# Side-chain substitutions in a minibinder against an AraC-type domain protein

The target is an AraC-type arabinose-binding/dimerisation domain-containing protein, or possibly one domain of it: MKYQDKAQFEKANVFGKGNPNTAYAQYFKGNSFLNLLLKPGEPFVVANVTFEPGCRNNWHVHHATNGGGQILICTCGEGWYVEEGKEPVSLHEGSVLFIKPEVKHWHGAKKDSYFSHVAVEVPGENTSNEWLEAVSDDEYAKLA

The starting design is a 68-residue minibinder: SEESEEELRKRLKKIAIILTAVIMMLRMPGKSLEEVIKATMEYLEKNGIDVTYKEAREQAEKIKELLQ

The predicted pose of the binder on its target:
């Protein structure tokens, strides 16, 4: 379902938007928000990530030599997931993705919807994230 | 456009099942799908969410296939 009204979206975004994603803002175009859902000491990271309409992250890769990757559980609104060399995937409430290690990709909100997903960091060995180029307005505009 | 209260509750229940199954699967490496389903249902029921075996199995199977 598309959400253009902030107040309606915030009621439906039950995992909460949390705080501005200032630590990673340089790797996003538009405004995103991060809410850590598990306390420190848990075995892996679970967070709700919220994107304002048109907001998306840069191309990036999740590195790991064993295990690793990221699971996205789309909870509210509509978004895009794009892997290098593949057709864009439309995201909605209930969409579940496993982003494998070493796959260059980006994701974010559609131009006409707020979007949120829970991110689950899959445990692994020698994990890291490599942030690459931004997704330009021209490239983003080619999406429907 | 506004979701009906019933539609919202169904969506949130499905998401709760998915998230719980993902968490259980990651916490229970090497356990069978049936063990993960049971743990998922027990957690949801303990937290006041009525879930059928069919509902839990459907999501757990999809997640297992996804993570292969």
């Amino acid at each position: 379902m598309k959400y253009q009204d902030k107040a309606q979206f915030e009621k439906a975004n039950v995992f909460g938007k949390g705080n501005p994603n200032t630590a990673y803002a340089q790797y996003f175009k538009g405004n995103s928000f991060l809410n850590l859902l598990l306390k420190p000491g848990e075995p892996f990271v679970v967070a709700n990530v919220t994107f304002e309409p048109g907001c998306r992250n840069n191309w990036h890769v999740h590195h790991a030599t064993n295990g690793g990757g990221q699971i996205l559980i789309c909870t509210c609104g509509e978004g895009w997931y794009v892997e290098e060399g593949k057709e864009p995937v439309s995201l909605h409430e209930g969409s579940v993705l496993f982003i494998k290690p070493e796959v260059k990709h980006w994701h974010g909100a559609k131009k006409d919807s707020y979007f949120s997903h829970v991110a689950v960091e899959v445990p692994g060995e020698n994990t890291s994230n490599e942030w690459l180029e931004a997704v330009s307005d021209d490239e983003y505009a080619k999406l429907a | 456009s506004e979701e009906s209260e019933e539609e919202l509750r169904k969506r949130l229940k499905k998401i709760a099942i998915i998230l719980t199954a993902v968490i259980m699967m990651l916490r229970m490496p090497g356990k069978s799908l049936e063990e993960v389903i049971k743990a998922t249902m027990e957690y949801l029921e303990k937290n006041g969410i009525d879930v059928t075996y069919k509902e839990a199995r459907e999501q757990a199977e999809k997640i297992k296939e996804l993570l292969q």

The site is a largely hydrophobic stretch of the target's β-strands, including I71, I73, V96, F98 and V120, bordered by loops carrying V14, F15, F44 and P123. The binder lays helix 1 across this surface, and the end of helix 3 rests near target F98. The structures and effects on binding described here come from a prediction model, so treat them as plausible guesses rather than measurements. Each variant is compared with the parent, meaning the best design up to that point.

## The strand surface under helices 1 and 3

Binder V22, in helix 1, sits against target I73 and V120, and V22L lengthens it by one carbon. Computed binding goes down sharply. The binder can no longer be placed with confidence, which suggests that leucine's extra reach and different branching fit poorly between helix and sheet.

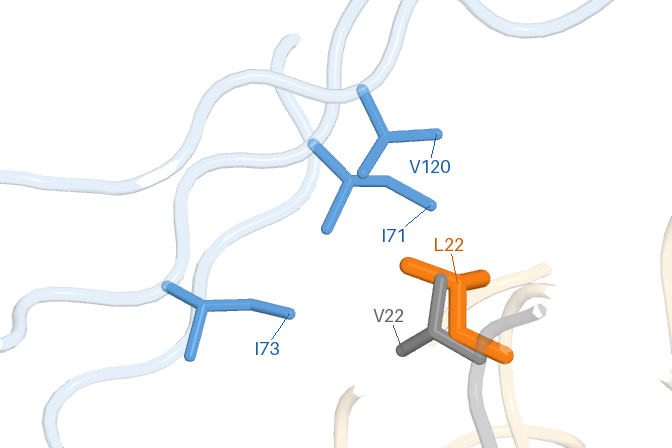
V22L beside target I71, I73 and V120, with the old side chain in gray, the new one in orange and target residues in blue. Each close-up shows one of several predicted models, with close polar atoms joined by dashes; the text counts only contacts that most of the models share.

V22Y replaces the same valine, over target I73 and V120, with a hydroxyl-bearing aromatic ring. This is predicted to weaken binding greatly, and no reliable complex emerges. The ring probably needs more room than the helix can give it while staying seated.

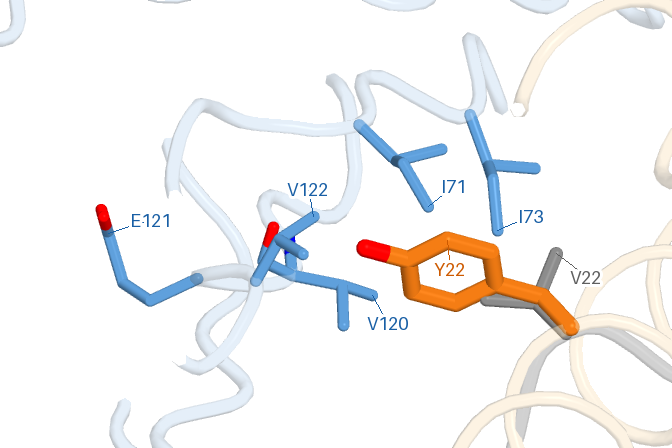
The V22Y variant laid onto the parent's pose, with target I71, I73, V120, E121 and V122.

In helix 3, binder L66 lies against target V96, L97 and F98. With L66Y, computed binding goes down. The tyrosine keeps V96 and F98 but loses L97, while binder E3 loses target M1 and binder V22 loses target I73. Those distant changes suggest that accommodating the ring nudges the whole binder.

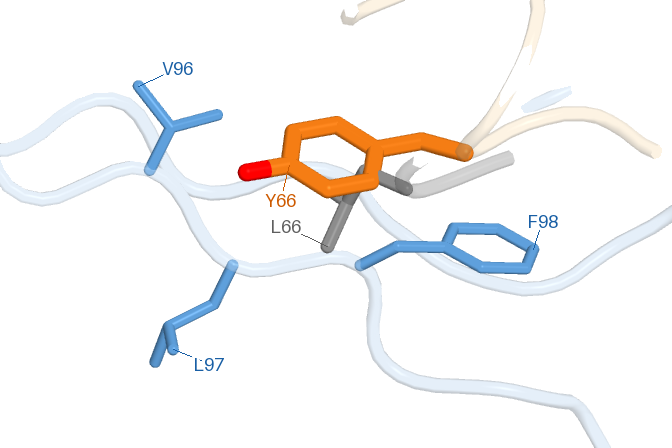
L66Y with target V96, L97 and F98.

V22A trims the binder valine that meets target I73 and V120 to a methyl group. Computed binding falls a long way, and the binder's position becomes uncertain. Alanine presumably leaves a gap. Since leucine and tyrosine also fare badly, the position seems to need a particular size and shape.

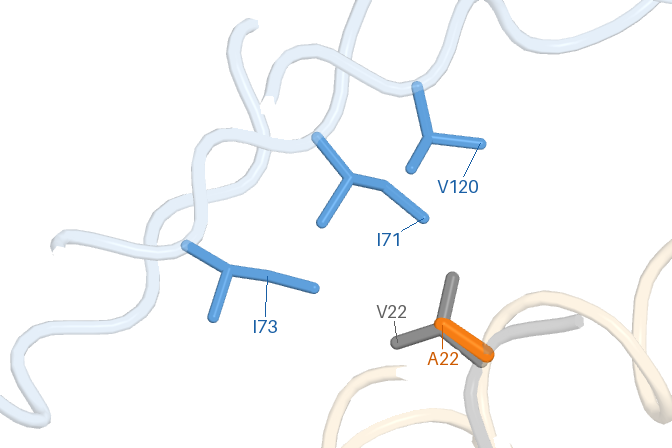
V22A with target I71, I73 and V120.

One helical turn earlier, binder I18 contacts target I73 and V96. I18W, which introduces the largest side chain available, is predicted to weaken binding severely. There is no dependable bound arrangement to inspect, but a rigid indole may be too bulky to lie between the helix and these strands.

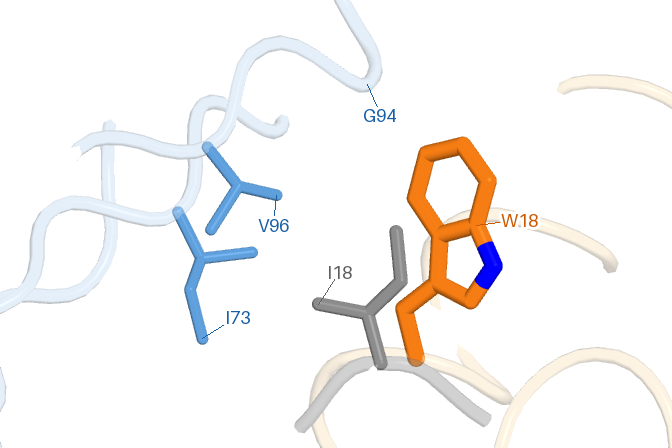
I18W with target I73, G94 and V96.

L67R puts a positive charge at the end of binder helix 3, where leucine covers target I71 and F98. Computed binding goes down steeply, leaving no confidently docked structure. A likely cause is the cost of drawing a charged group out of water and onto a nonpolar patch.

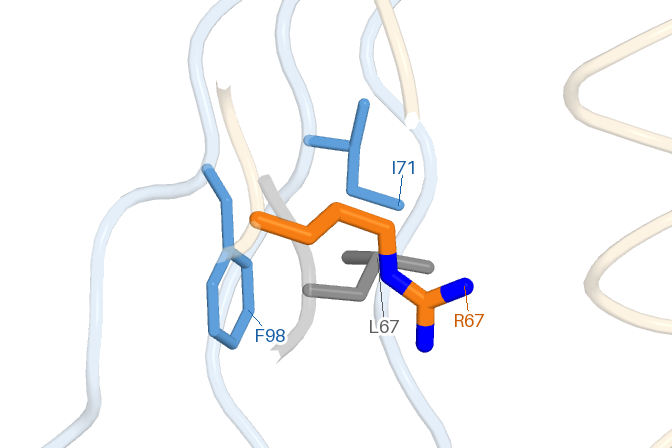
L67R with target I71 and F98.

L67I swaps that leucine, against target I71 and F98, for its isomer. Computed binding is about the same. Isoleucine reaches both partners, so this spot appears to accept either branching pattern in an aliphatic side chain of this size. The parent keeps L67.

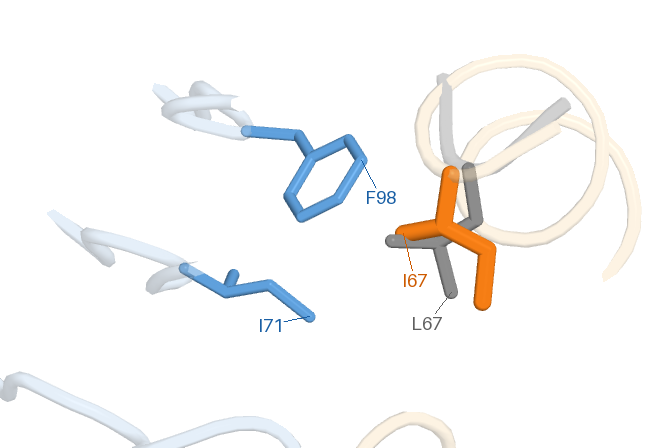
L67I with target I71 and F98.

## The middle of helix 1 and the C-terminus

Binder T20 lies in helix 1 without any consistent contact with the target. T20M is predicted to strengthen binding, and this variant becomes the parent. Methionine has no regular partner on the target either, so the contacts do not explain the gain. One possibility is a steadier helix, since methionine generally favors helices more than threonine does.

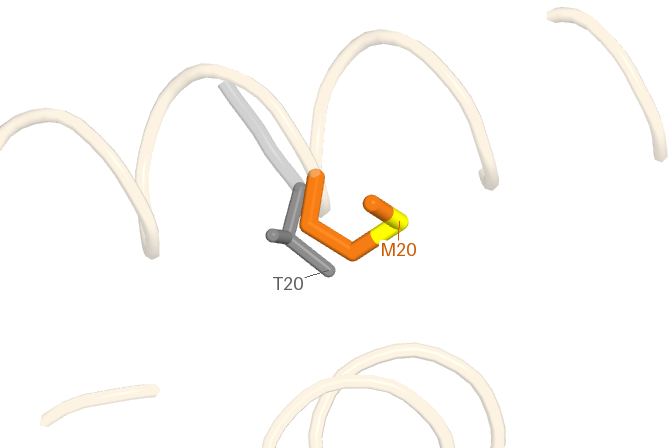
T20M, with no target residue near enough to draw.

V22A is now made in the M20 background, where the binder's valine rests on target V120. Computed binding again drops heavily, and the docking is unresolved. Whatever methionine contributes, it apparently cannot make up for the missing valine methyl groups.

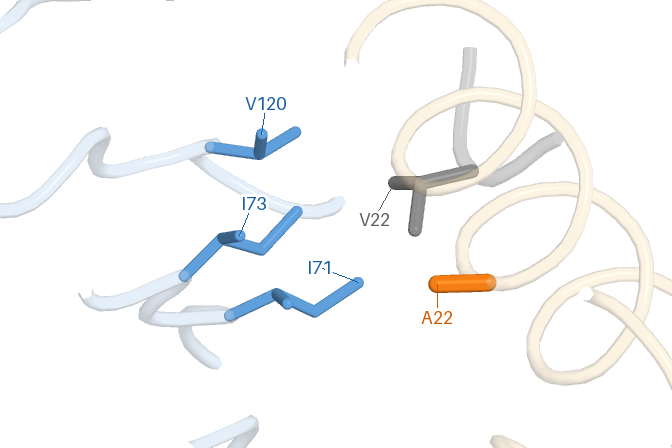
V22A in the M20 parent, with target I71, I73 and V120.

The binder's C-terminal residue, Q68, only grazes target K100. Q68N shortens it while keeping the amide, and computed binding is essentially unchanged. Asparagine brushes K100 just as lightly, as one might expect of a terminal residue that contributes little. Q68 stays.

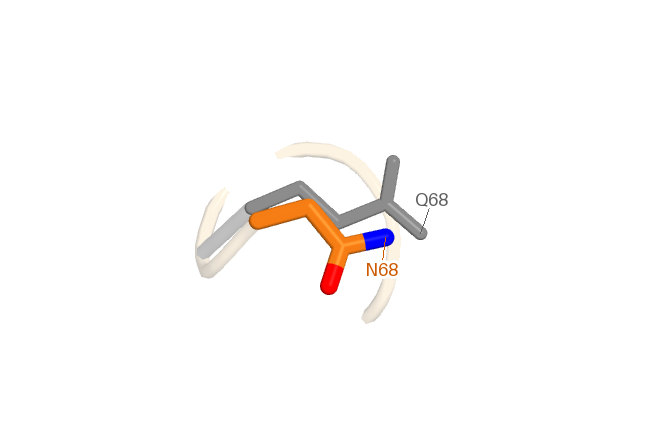
Q68N, with no target residue close enough to be shown.

Back in helix 1, binder L19 spans target F15 and I73. Cutting it back with L19A is predicted to weaken binding substantially. Alanine loses F15 and hardly reaches I73, and binder L26 also loses target P123. Leucine's length probably lets it fill the space between the target's loop and strand, helping to seat the rest of the helix.

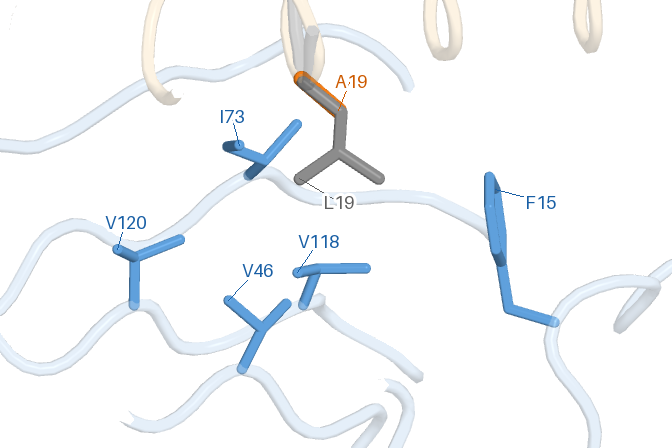
L19A with target F15, V46, I73, V118 and V120.

## The early turns of helix 1

Binder L12 leans on V14 in a target loop, and L12V makes it shorter and β-branched. Computed binding goes up, so V12 joins M20 in the parent. Valine keeps the V14 contact, while far along the helix binder R27 gains a salt bridge to target E42. The smaller side chain may let the helix settle at a slightly different angle that brings those charges together.

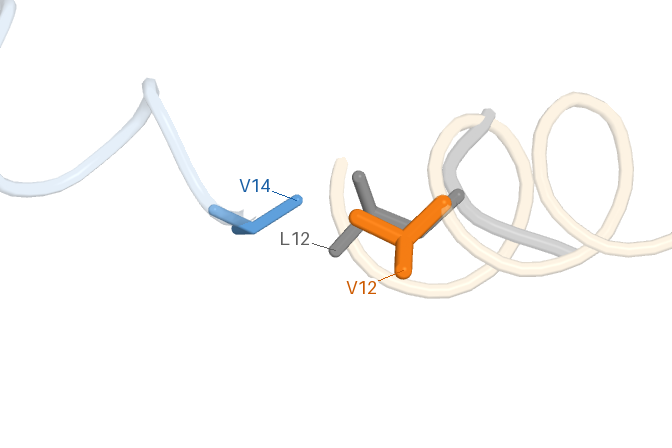
L12V with target V14.

I15F places an aromatic ring where binder I15 meets target F15 and T75. Computed binding goes down by a wide margin. The ring retains those partners and adds target E93 and G94, but binder E3 loses target M1 and the salt bridge from binder R27 to target E42 disappears. The extra local contact seems to come at the expense of how the whole helix sits.

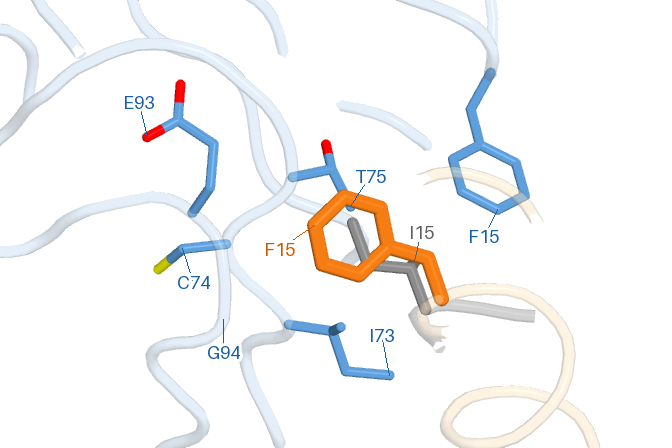
Binder I15F with target F15, I73, C74, T75, E93 and G94.

V12I adds a carbon to the binder valine touching target V14. The substitution is predicted to weaken binding markedly. Isoleucine still touches V14, so the contacts offer no clear explanation. Valine outperforms both leucine and isoleucine here, which points to its smaller size more than to β-branching alone.

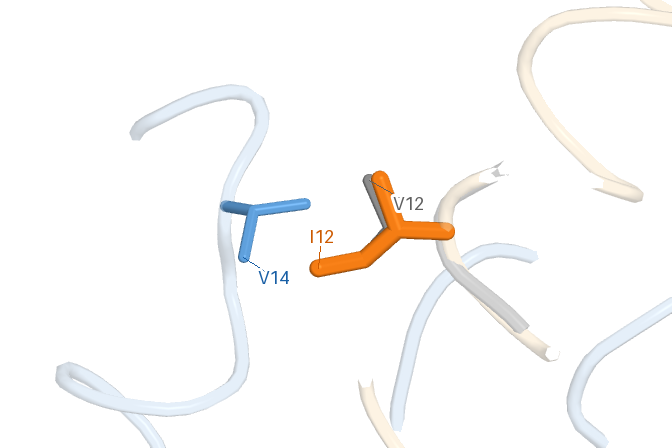
V12I with target V14.

Binder R11 hydrogen-bonds to the backbone of target T75 and lies against target E93. R11E reverses its charge, and computed binding plunges, with no trustworthy placement of the binder. Glutamate cannot donate a hydrogen bond as arginine does, and it would probably be repelled by E93.

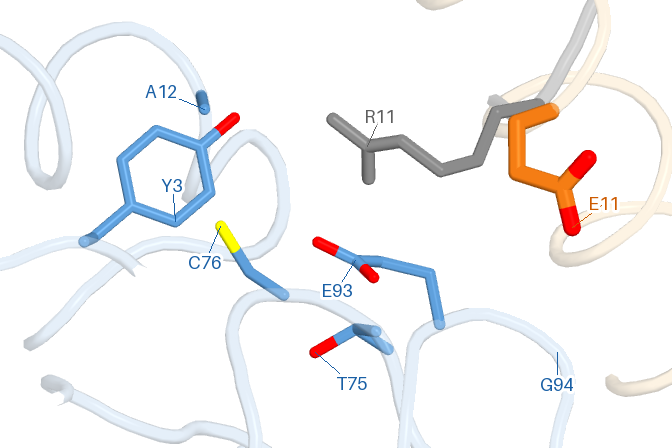
R11E with target Y3, A12, T75, C76, E93 and G94.

I18Q puts a polar amide in place of the binder isoleucine covering target I73 and V96. Computed binding goes down a great deal. Glutamine only skims target I73, G94 and V96, while binder E3 loses target M1 and binder L66 loses target L97. Taken with I18W, this suggests that the position needs a side chain that is both nonpolar and moderate in size.

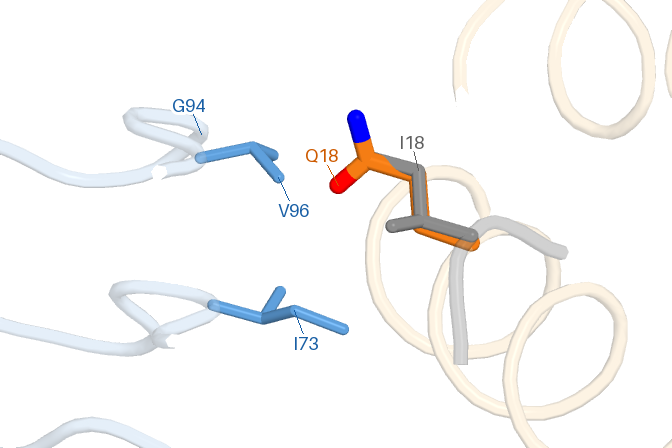
I18Q with target I73, G94 and V96.

## The two ends of helix 1

Near the start of helix 1, binder L8 makes only glancing contact with target A12. L8K is predicted to strengthen binding, and K8 is carried forward with V12 and M20. The lysine forms a hydrogen bond to the backbone of target K11. At this rim position, a flexible donor that is comfortable in water is probably more useful than a leucine with little to bury itself against.

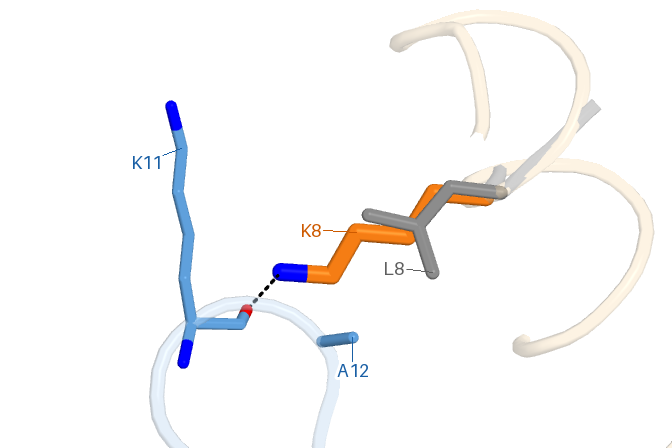
L8K with target K11 and A12.

Toward the other end of the helix, binder L26 nestles against target F44 and P123. With L26P, computed binding goes down drastically and no well-defined complex remains. Proline lacks both leucine's reach and the backbone NH used in helical hydrogen bonding, so it may remove the contact and distort the helix at once.

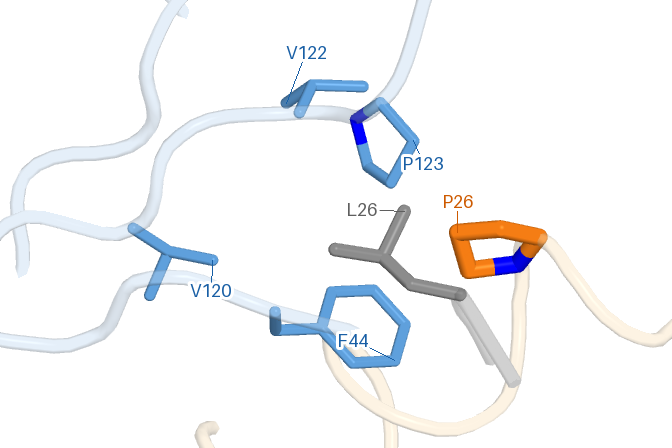
L26P with target F44, V120, V122 and P123.

In the current parent, binder R11 hydrogen-bonds to the backbones of target A12 and T75 and rests against target E93. R11Y is predicted to weaken binding considerably. Tyrosine keeps the T75 hydrogen bond and the E93 contact, but the A12 bond is gone and the binder shifts on the target. Both substitutions at this position suggest that arginine matters for its multiple donor groups and its positive charge beside E93.

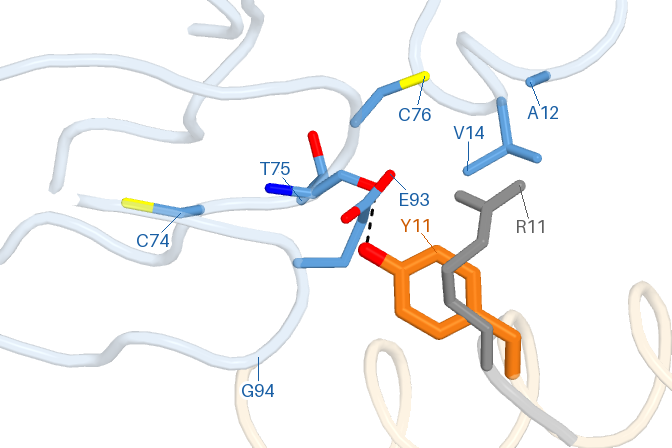
R11Y with target A12, V14, C74, T75, C76, E93 and G94.

## The interface as a whole

The best design carries L8K, L12V and T20M, and its computed binding is far stronger than that of the starting design, with a confidently modelled interface.

Its sequence is: SEESEEEKRKRVKKIAIILMAVIMMLRMPGKSLEEVIKATMEYLEKNGIDVTYKEAREQAEKIKELLQ

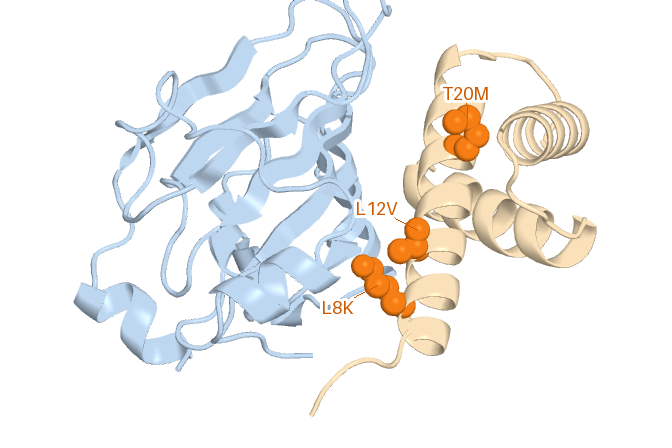
The final complex, with the target in pale blue, the binder in pale orange and the side chains that differ from the start as orange spheres.

The predictions favor a closely fitted aliphatic stripe along binder helix 1. In the final model, V12 meets target V14, I15 meets target T75, I18 covers target I73 and V96, L19 spans target F15 and I73, and V22 sits on target I71 and V120. Valine is the preferred residue among those tried at binder positions 12 and 22, isoleucine at 15 and 18, and leucine at 19. Binder L26 extends the stripe to target F44 and P123. On helix 3, the predictions favor leucine at 66 and either leucine or isoleucine at 67, covering the patch around target F98.

Around that hydrophobic center, the favored design uses long, positively charged side chains. Binder K8 and R11 hydrogen-bond to the target's backbone, and binder R27 pairs with target E42, although no substitution tests R27 directly. Methionine is preferred to threonine at binder position 20, for reasons the contacts leave open.

The predictions argue against aromatic rings at binder positions 11, 15, 18, 22 and 66, alanine at 19 or 22, polar or charged groups at 18 or 67, an acid at 11 and proline at 26. At positions 12 and 22, even one carbon more than valine is predicted to weaken binding, so match the shape of the surface before adding hydrophobic bulk.